Substitutions in a nanobody designed against a bacterial DUF3870 protein

The target was a bacterial DUF3870 domain-containing protein.

Target sequence: MKEIKTVYFISYAKLPNNTSAGALLDYIGLGLYIDYQSGMIEDVAITLLTDEAKLYLKDLMVGFNLHERPLDELVQRIEFHYHGMSQKAIIVVLKAVYERYCHWKKENPTI

Starting nanobody, numbered sequentially along the chain: DVQLQESGGGLVQAGGSLRLSCAASGSVFSMDSMGWWRQAPGKEREFVARIIRNGYISLADSVKGRFTISIDSAENTLALQMNRLKPEDTAVYYCFAVDRGPYWGQGTQVTVSS

A model of the two together, with the target as the first chain:
């Protein structure tokens, strides 16, 4: 019988002043649903305003394996394929979420 | 780069079934994710289904209980089984895959008549 193996980590970063999201909100939220046994990203939550940007970023991130591959590969994927004004903020938040996940894993080595 | 080719589209009466297939030039098991999107005339693209390597499946609410996504290891294809089709399912269906970056197929037309 398999136990629930998904954890959720979310962080926020400040948006650049000259974006549409920056004009309405001061920050962007990025949350990752992670299978902590395999390291796979199962889903992504984003507080961006446009549905198109959310859908595109989900396509880039869901299925990436945080245990098997360095995060820089996902960062480079976003840098190359997503050219929105929020790109830098998304990368900052992604790194913050990753660091929190890695810390949590270190504190819980038996899982 | 990965090349994707859809097949199985066509015309079907409401209540009928179709099975779409998507062949990939690389192994379907090496992809981070694979899935299907659709676009009806005059509408935005709509997510349909996604599967990732650990077997986790995501389905749009509008197709839950009617559509099934799977990987056929013998054929090295992604499949979408579409049952109890409705006229609202009429769209061009696109296969997608993500490895290093996103790849899209050319699309296959599905038309559901009343």
């Amino acid at each position: 019988m398999k136990e629930i193996k998904t954890v959720y980590f979310i962080s926020y970063a400040k948006l650049p002043n000259n974006t549409s999201a920056g004009a309405l909100l001061d920050y962007i939220g990025l949350g990752l649903y992670i299978d902590y046994q395999s390291g796979m990203i199962e889903d992504v939550a984003i507080t961006l305003l446009t549905d198109e940007a959310k859908l595109y970023l989900k396509d880039l991130m869901v299925g990436f394996n945080l245990h098997e591959r360095p995060l820089d590969e996902l960062v480079q994927r976003i840098e190359f394929h997503y050219h929105g004004m929020s790109q830098k903020a998304i990368i900052v938040v992604l790194k913050a979420v990753y660091e929190r996940y890695c810390h949590w894993k270190k504190e819980n080595p038996t899982i | 780069d990965v090349q994707l080719q859809e097949s199985g589209g066509g015309l079907v009466q409401a209540g009928g079934s179709l099975r779409l297939s998507c062949a990939a030039s690389g192994s379907v098991f090496s992809m981070d994710s694979m899935g299907w999107w659709r676009q009806a005339p005059g509408k935005e693209r709509e997510f349909v289904a996604r599967i990732i390597r650990n077997g986790y499946i995501s389905l749009a609410d509008s197709v839950k209980g009617r559509f099934t996504i799977s990987i056929d290891s013998a054929e090295n294809t992604l499949a979408l089984q579409m049952n109890r089709l409705k006229p609202e399912d009429t769209a061009v269906y696109y296969c997608f895959a993500v490895d290093r970056g996103p790849y899209w197929g050319q699309g296959t037309q599905v038309t559901v008549s009343s």

All structures here were modeled, so every effect on binding is a prediction and not a measurement.

Swapping in Asp32Thr gave a much weaker predicted binder than the starting design, which served as the baseline. In the binder's CDR1, Asp32 had rested against the target's Gly63 and formed salt bridges with its Arg69 and Arg77. The variant could not be placed reliably on the target, probably because neutral threonine cannot balance two positive charges.

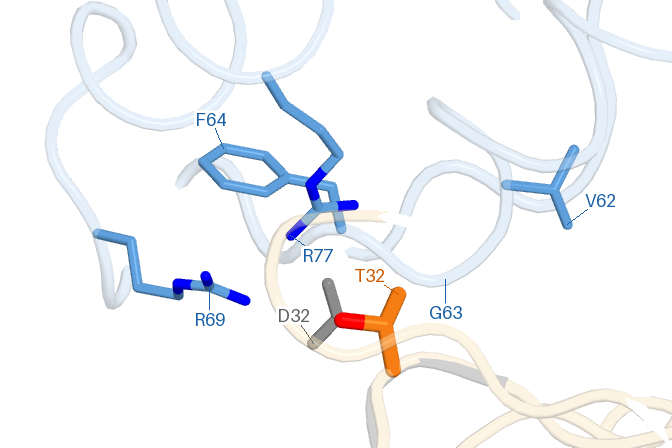
Asp32Thr overlaid on the baseline pose near target Gly63, Arg69 and Arg77, with the old side chain gray, the new one orange and target residues blue. Here and below, any dashes link polar atoms that lie close in one sampled model; the text goes by what most predictions agree on, which may be fewer bonds.

The predicted consequence of Asp32Gln was greatly weakened binding. Glutamine is longer than aspartate and can hydrogen bond to arginine, but it has no charge to offer the target's Arg69 and Arg77. No dependable model of the complex emerged, suggesting that reach and polarity could not replace the salt bridges.

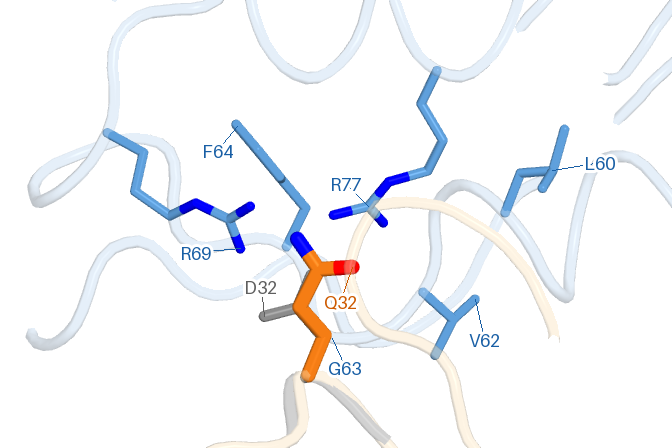
Asp32Gln overlaid on the baseline pose near target Gly63, Arg69 and Arg77.

Ser33Trp left the binder's modeled hold far looser than the baseline's. The small CDR1 serine had only grazed the target's Asp59 and Val62. With tryptophan the binding geometry became uncertain, and the likely explanation was too little room for an indole ring.

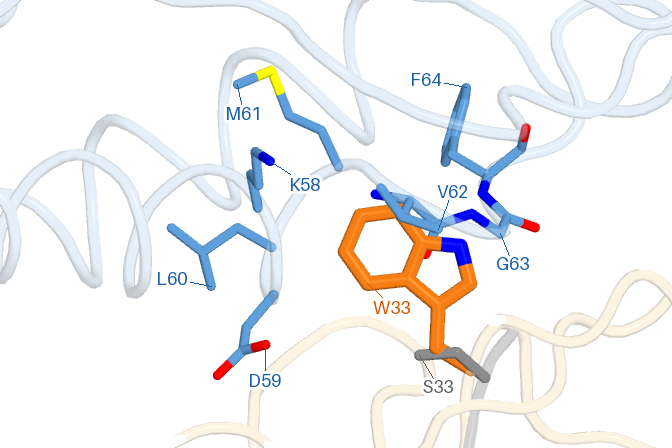
Ser33Trp overlaid on the baseline pose beside the target stretch from Lys58 to Phe64.

In the Arg100Leu variant, the predicted hold was much weaker. Arg100, in CDR3, had made a backbone hydrogen bond to the target's Arg77, and the variant had no trustworthy pose. Leucine keeps the same backbone groups, so that contact did not explain the result.

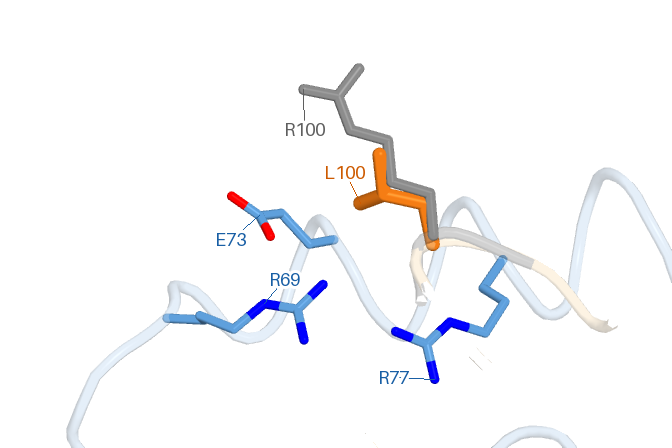
Arg100Leu overlaid on the baseline pose near target Arg69, Glu73 and Arg77.

Asn54Glu was rated as probably a far worse binder. In CDR2, Asn54 had hydrogen bonded to the target's Asp35 and Glu42 and lain against Met40. Glutamate replaced a hydrogen bond donor with a negative charge beside two acids, and repulsion may have been why no convincing complex formed.

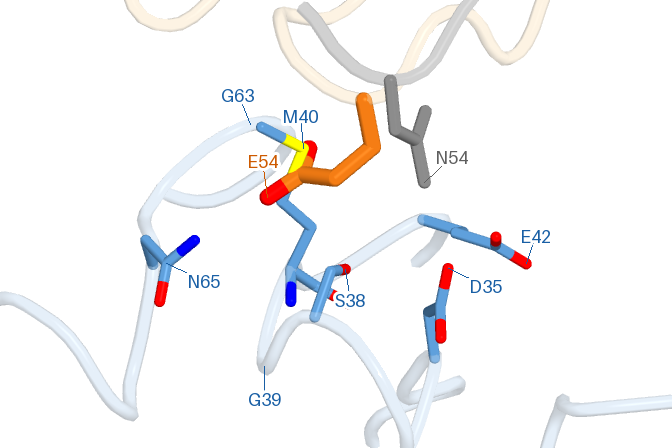
Asn54Glu overlaid on the baseline pose near target Asp35, Met40 and Glu42.

The target was predicted to associate much less readily with the Arg53Val variant than with the baseline. This CDR2 arginine had leaned on the target's Met40 and formed a salt bridge with Glu68. Valine left the pose unresolved, plausibly because it lacked both the length and the charge for those contacts.

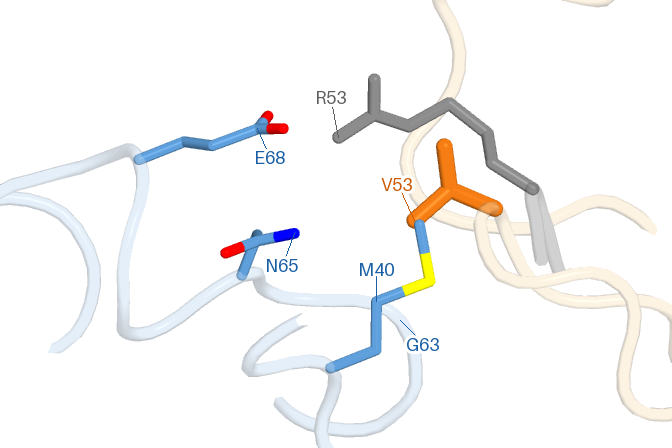
Arg53Val overlaid on the baseline pose near target Met40 and Glu68.

With Arg100His swapped in, the binder ended up far weaker in the prediction. Like leucine, histidine could in principle have kept the backbone bond to the target's Arg77, yet it too gave no reliable placement. Arginine's length or charge may have mattered, although the contacts did not show how.

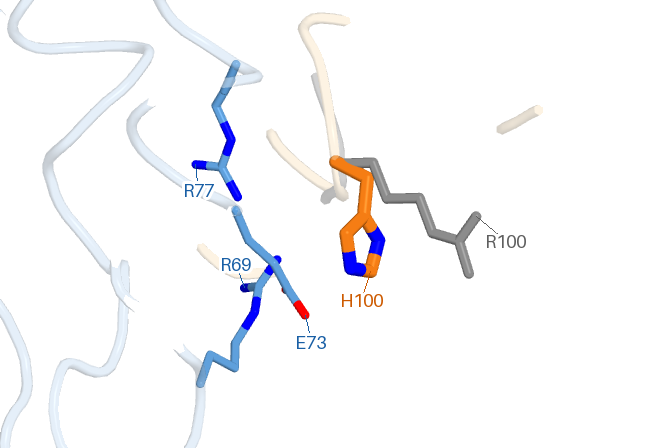
Arg100His overlaid on the baseline pose near target Arg69, Glu73 and Arg77.

Asp32Asn resulted in sharply weakened predicted binding, with no credible pose. Asparagine nearly matches aspartate in size and shape but cannot form salt bridges with the target's Arg69 and Arg77. Together with threonine and glutamine, it pointed to negative charge as the property this position needed.

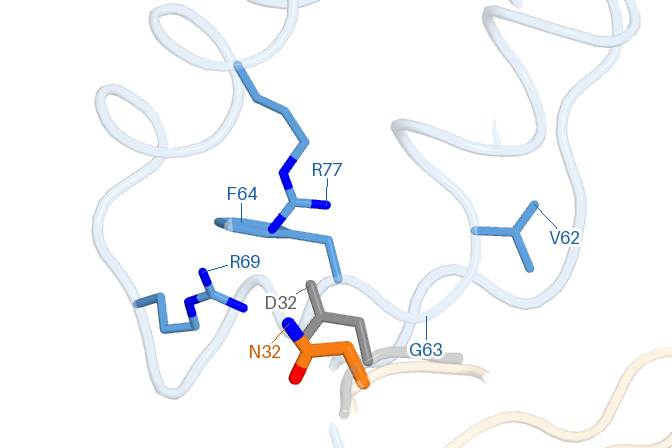
Asp32Asn overlaid on the baseline pose near target Gly63, Arg69 and Arg77.

Phe96Asn left the computed grip on the target much looser. Phe96, at the base of CDR3, had only brushed the target's Asp59, yet without it the complex could not be modeled with confidence. So light a contact hardly accounted for the loss, and the ring may also have supported the binder's own structure.

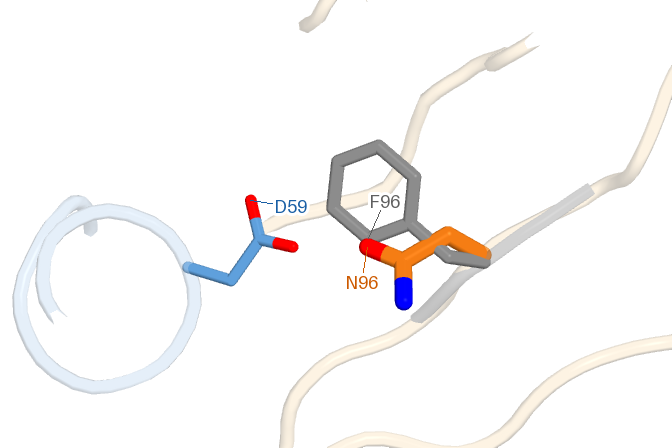
Phe96Asn overlaid on the baseline pose near target Asp59.

In the Pro102Lys variant, the predicted hold was stronger. The CDR3 proline had sat against the target's Leu60 and His81. Lysine kept both contacts, added packing against target Tyr56 and Asp59, and formed a salt bridge with Asp59 and a backbone hydrogen bond to His81. It appeared to suit this helical surface because its hydrocarbon stem could pack while its charged tip met the acid. Unlike proline, it also has a backbone NH.

Elsewhere, binder Ser33 gained a hydrogen bond to the backbone of target Asp59, and binder Arg50 packed against that aspartate. The binder gave up its Arg53 salt bridge to Glu68, its Tyr56 packing on Glu42 and its Arg100 backbone bond to Arg77, so these were evidently not indispensable. This variant became the baseline.

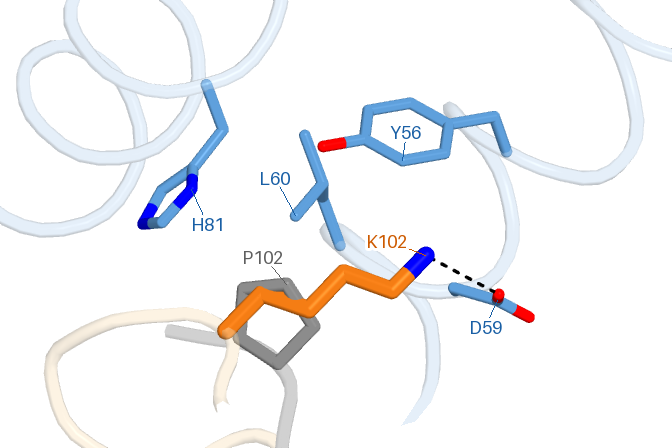
Pro102Lys with target Tyr56, Asp59, Leu60 and His81.

Tyr56Arg, in the binder's CDR2, was rated as probably a better binder than the new baseline. The tyrosine had been making only glancing contact with the target's Glu42 and Asp43. Arginine packed against Glu42, on a target strand, and formed a salt bridge with it, so a long cationic side chain seemed the better match for this acidic patch. The substitution was carried forward alongside Pro102Lys.

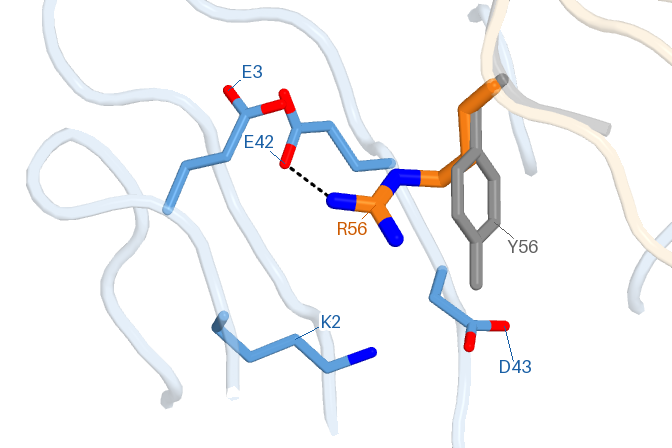
Tyr56Arg with target Glu42 and Asp43.

The target was expected to associate far less readily with Asp32Thr, now tested on the updated baseline, than with that baseline itself. Asp32 had still been touching the target's Gly63 and bridging Arg69 and Arg77, and threonine again yielded no reliable pose. The salt bridges added elsewhere apparently could not compensate.

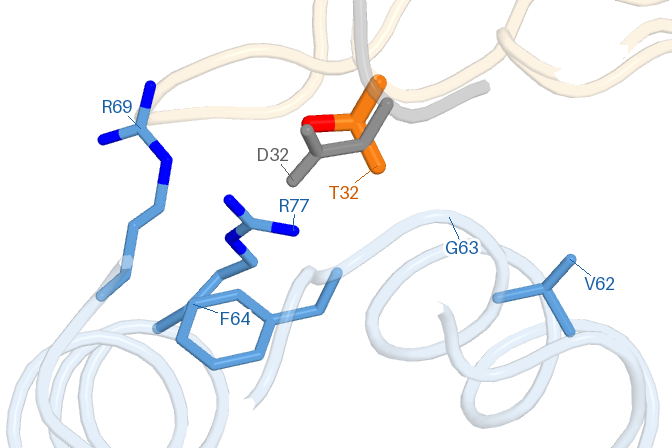
Asp32Thr with target Gly63, Arg69 and Arg77.

Swapping in Val98Ile made for a weaker predicted binder. The CDR3 valine had packed against the target's Arg77, and isoleucine did the same while also reaching Asp59. However, binder Ser33 lost its hydrogen bond to the Asp59 backbone. The extra carbon may have crowded an aspartate that was better served by polar partners.

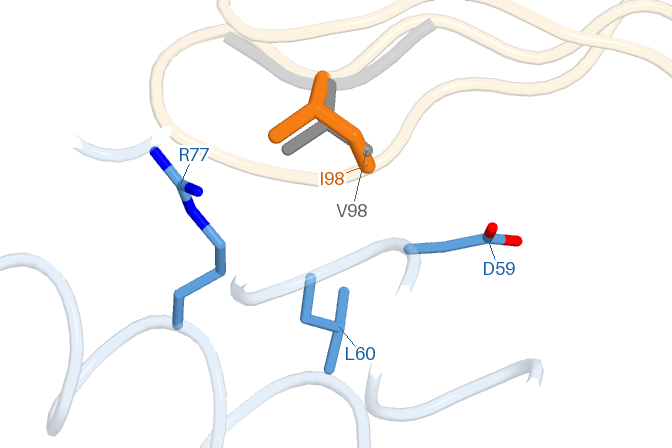
Val98Ile with target Asp59, Leu60 and Arg77.

The computed consequence of Asn54Tyr was weakened binding. Asparagine had packed on the target's Met40 and hydrogen bonded to Glu42, whereas tyrosine found no lasting contact. Binder Trp37 and Ile52 gained packing on target Asp59 and Met40 respectively, and binder Asp99 gained a backbone bond to Arg69, but these did not offset the loss. Taken with the glutamate variant, this suggested that the position suited a compact, neutral donor.

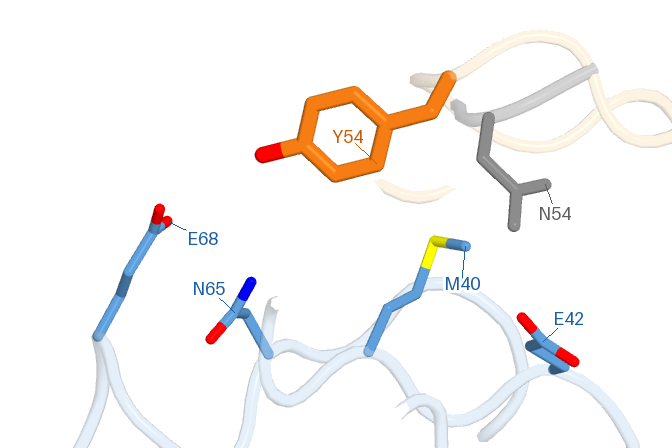
Asn54Tyr with target Met40, Glu42, Asn65 and Glu68.

Phe96Gly left the predicted hold far looser than the baseline's. Phenylalanine had by then been packing on the target's Asp59, and glycine made no stable contact. The binder's framework Trp37 lost its packing on Glu52 and traded a hydrogen bond to Asp59 for simple packing, while Ser33 lost its bond to the Asp59 backbone. Binder Arg53 regained its salt bridge with target Glu68. As with asparagine here, removing the ring may have unsettled neighboring binder residues.

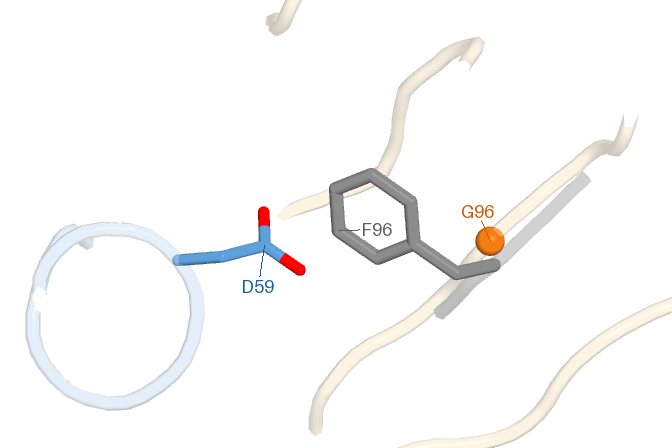
Phe96Gly with target Asp59.

In the Ser33Asn variant, the modeled hold was stronger. Serine had hydrogen bonded to the backbone of the target's Asp59. Asparagine kept that bond, added another to the backbone of Val62 and packed against that valine, although binder Arg50 and Ile52 lost their packing on target Asp59 and Gly63 respectively. The amide seemed long enough to engage exposed backbone where the helix gave way to a loop, without tryptophan's bulk. This variant became the baseline.

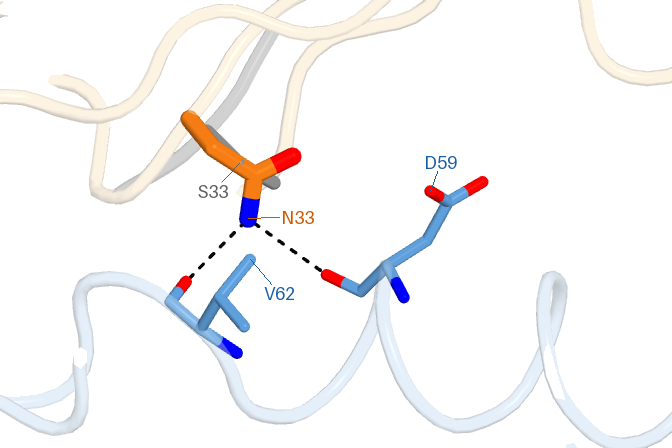
Ser33Asn with target Asp59 and Val62.

Ile52Thr was rated as probably a worse binder. In CDR2, isoleucine had packed against the target's Glu42 and Val62, but the smaller, more polar threonine only skimmed Met40, Val62 and Gly63. Binder Asn33 also lost its packing on Val62, and Asn54 its hydrogen bond to Glu42. New contacts from binder Arg50 to Lys58 and Asp59, and from Arg56 to the Glu42 backbone, did not compensate. Hydrophobic bulk here probably helped seat the neighboring polar residues.

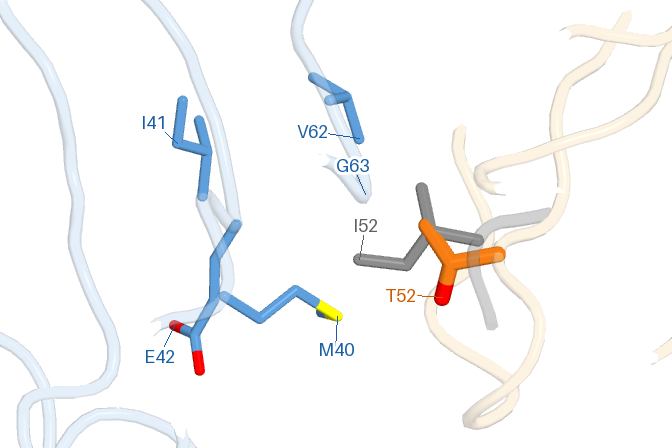
Ile52Thr with target Met40, Glu42, Val62 and Gly63.

The target was predicted to associate much less readily with the Gly101Leu variant. The CDR3 glycine had lightly touched the target's Arg77 and His81. Leucine packed against Phe80 and His81, but the binder shifted on the target. Binder Asn33 and Trp37 lost their packing on target Val62 and Tyr56 respectively, and the Arg100 backbone bond to Arg77, present again in this baseline, was broken. Glycine's small size or flexibility probably let the loop lie close to the helix.

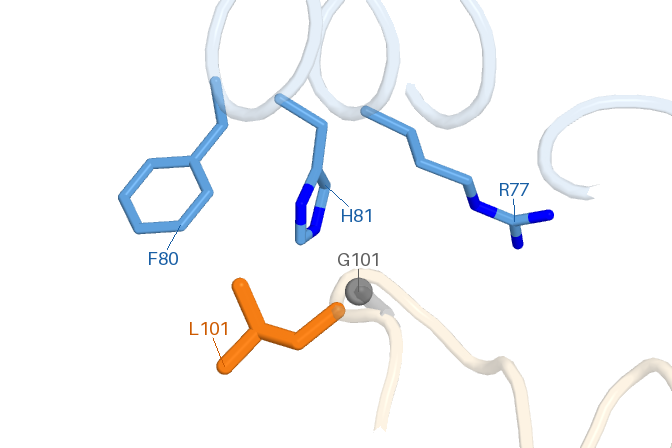
Gly101Leu with target Arg77, Phe80 and His81.

The best design overall carried Ser33Asn/Tyr56Arg/Pro102Lys. It was predicted to bind far better than the starting nanobody, and its interface was modeled with confidence.

Final sequence: DVQLQESGGGLVQAGGSLRLSCAASGSVFSMDNMGWWRQAPGKEREFVARIIRNGRISLADSVKGRFTISIDSAENTLALQMNRLKPEDTAVYYCFAVDRGKYWGQGTQVTVSS

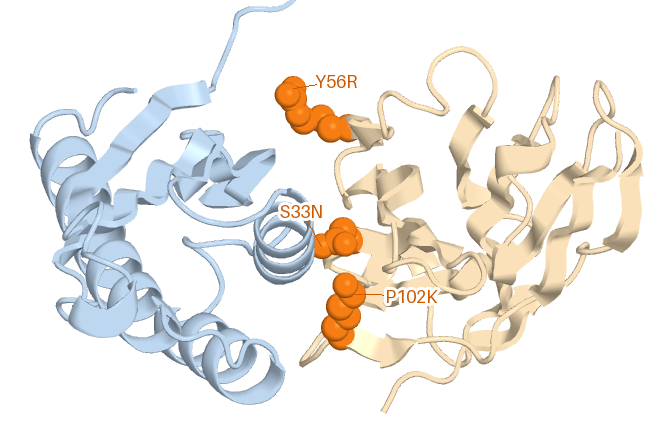
The whole final complex, with the target pale blue, the binder pale orange and the side chains that differ from the start shown as orange spheres.

Taken together, the predictions favored a binder that matched the target's charges patch by patch. Target Arg69 and Arg77 called for the negative charge of binder Asp32. Target Asp59 was a hub, pairing with binder Arg50 and Lys102, hydrogen bonding with Trp37, packing against Phe96 and offering its backbone to Asn33. Target Glu42 suited a long cation at binder position 56 and a small neutral donor at 54. Between these patches, the models favored Ile52 against target Val62 and the stem of Lys102 against target Tyr56 and Leu60. Binder Arg53 and Arg100 were best retained, though their final contacts did not fully explain why.

The predictions argued against neutralizing binder position 32, placing an acid or a large ring at 54, and shrinking 52 or 96. They also disfavored tryptophan at 33 and extra bulk at 98 or 101, where added packing came at the expense of existing contacts. The favored substitutions all brought polar or charged side chains within reach of a nearby target acid or backbone group.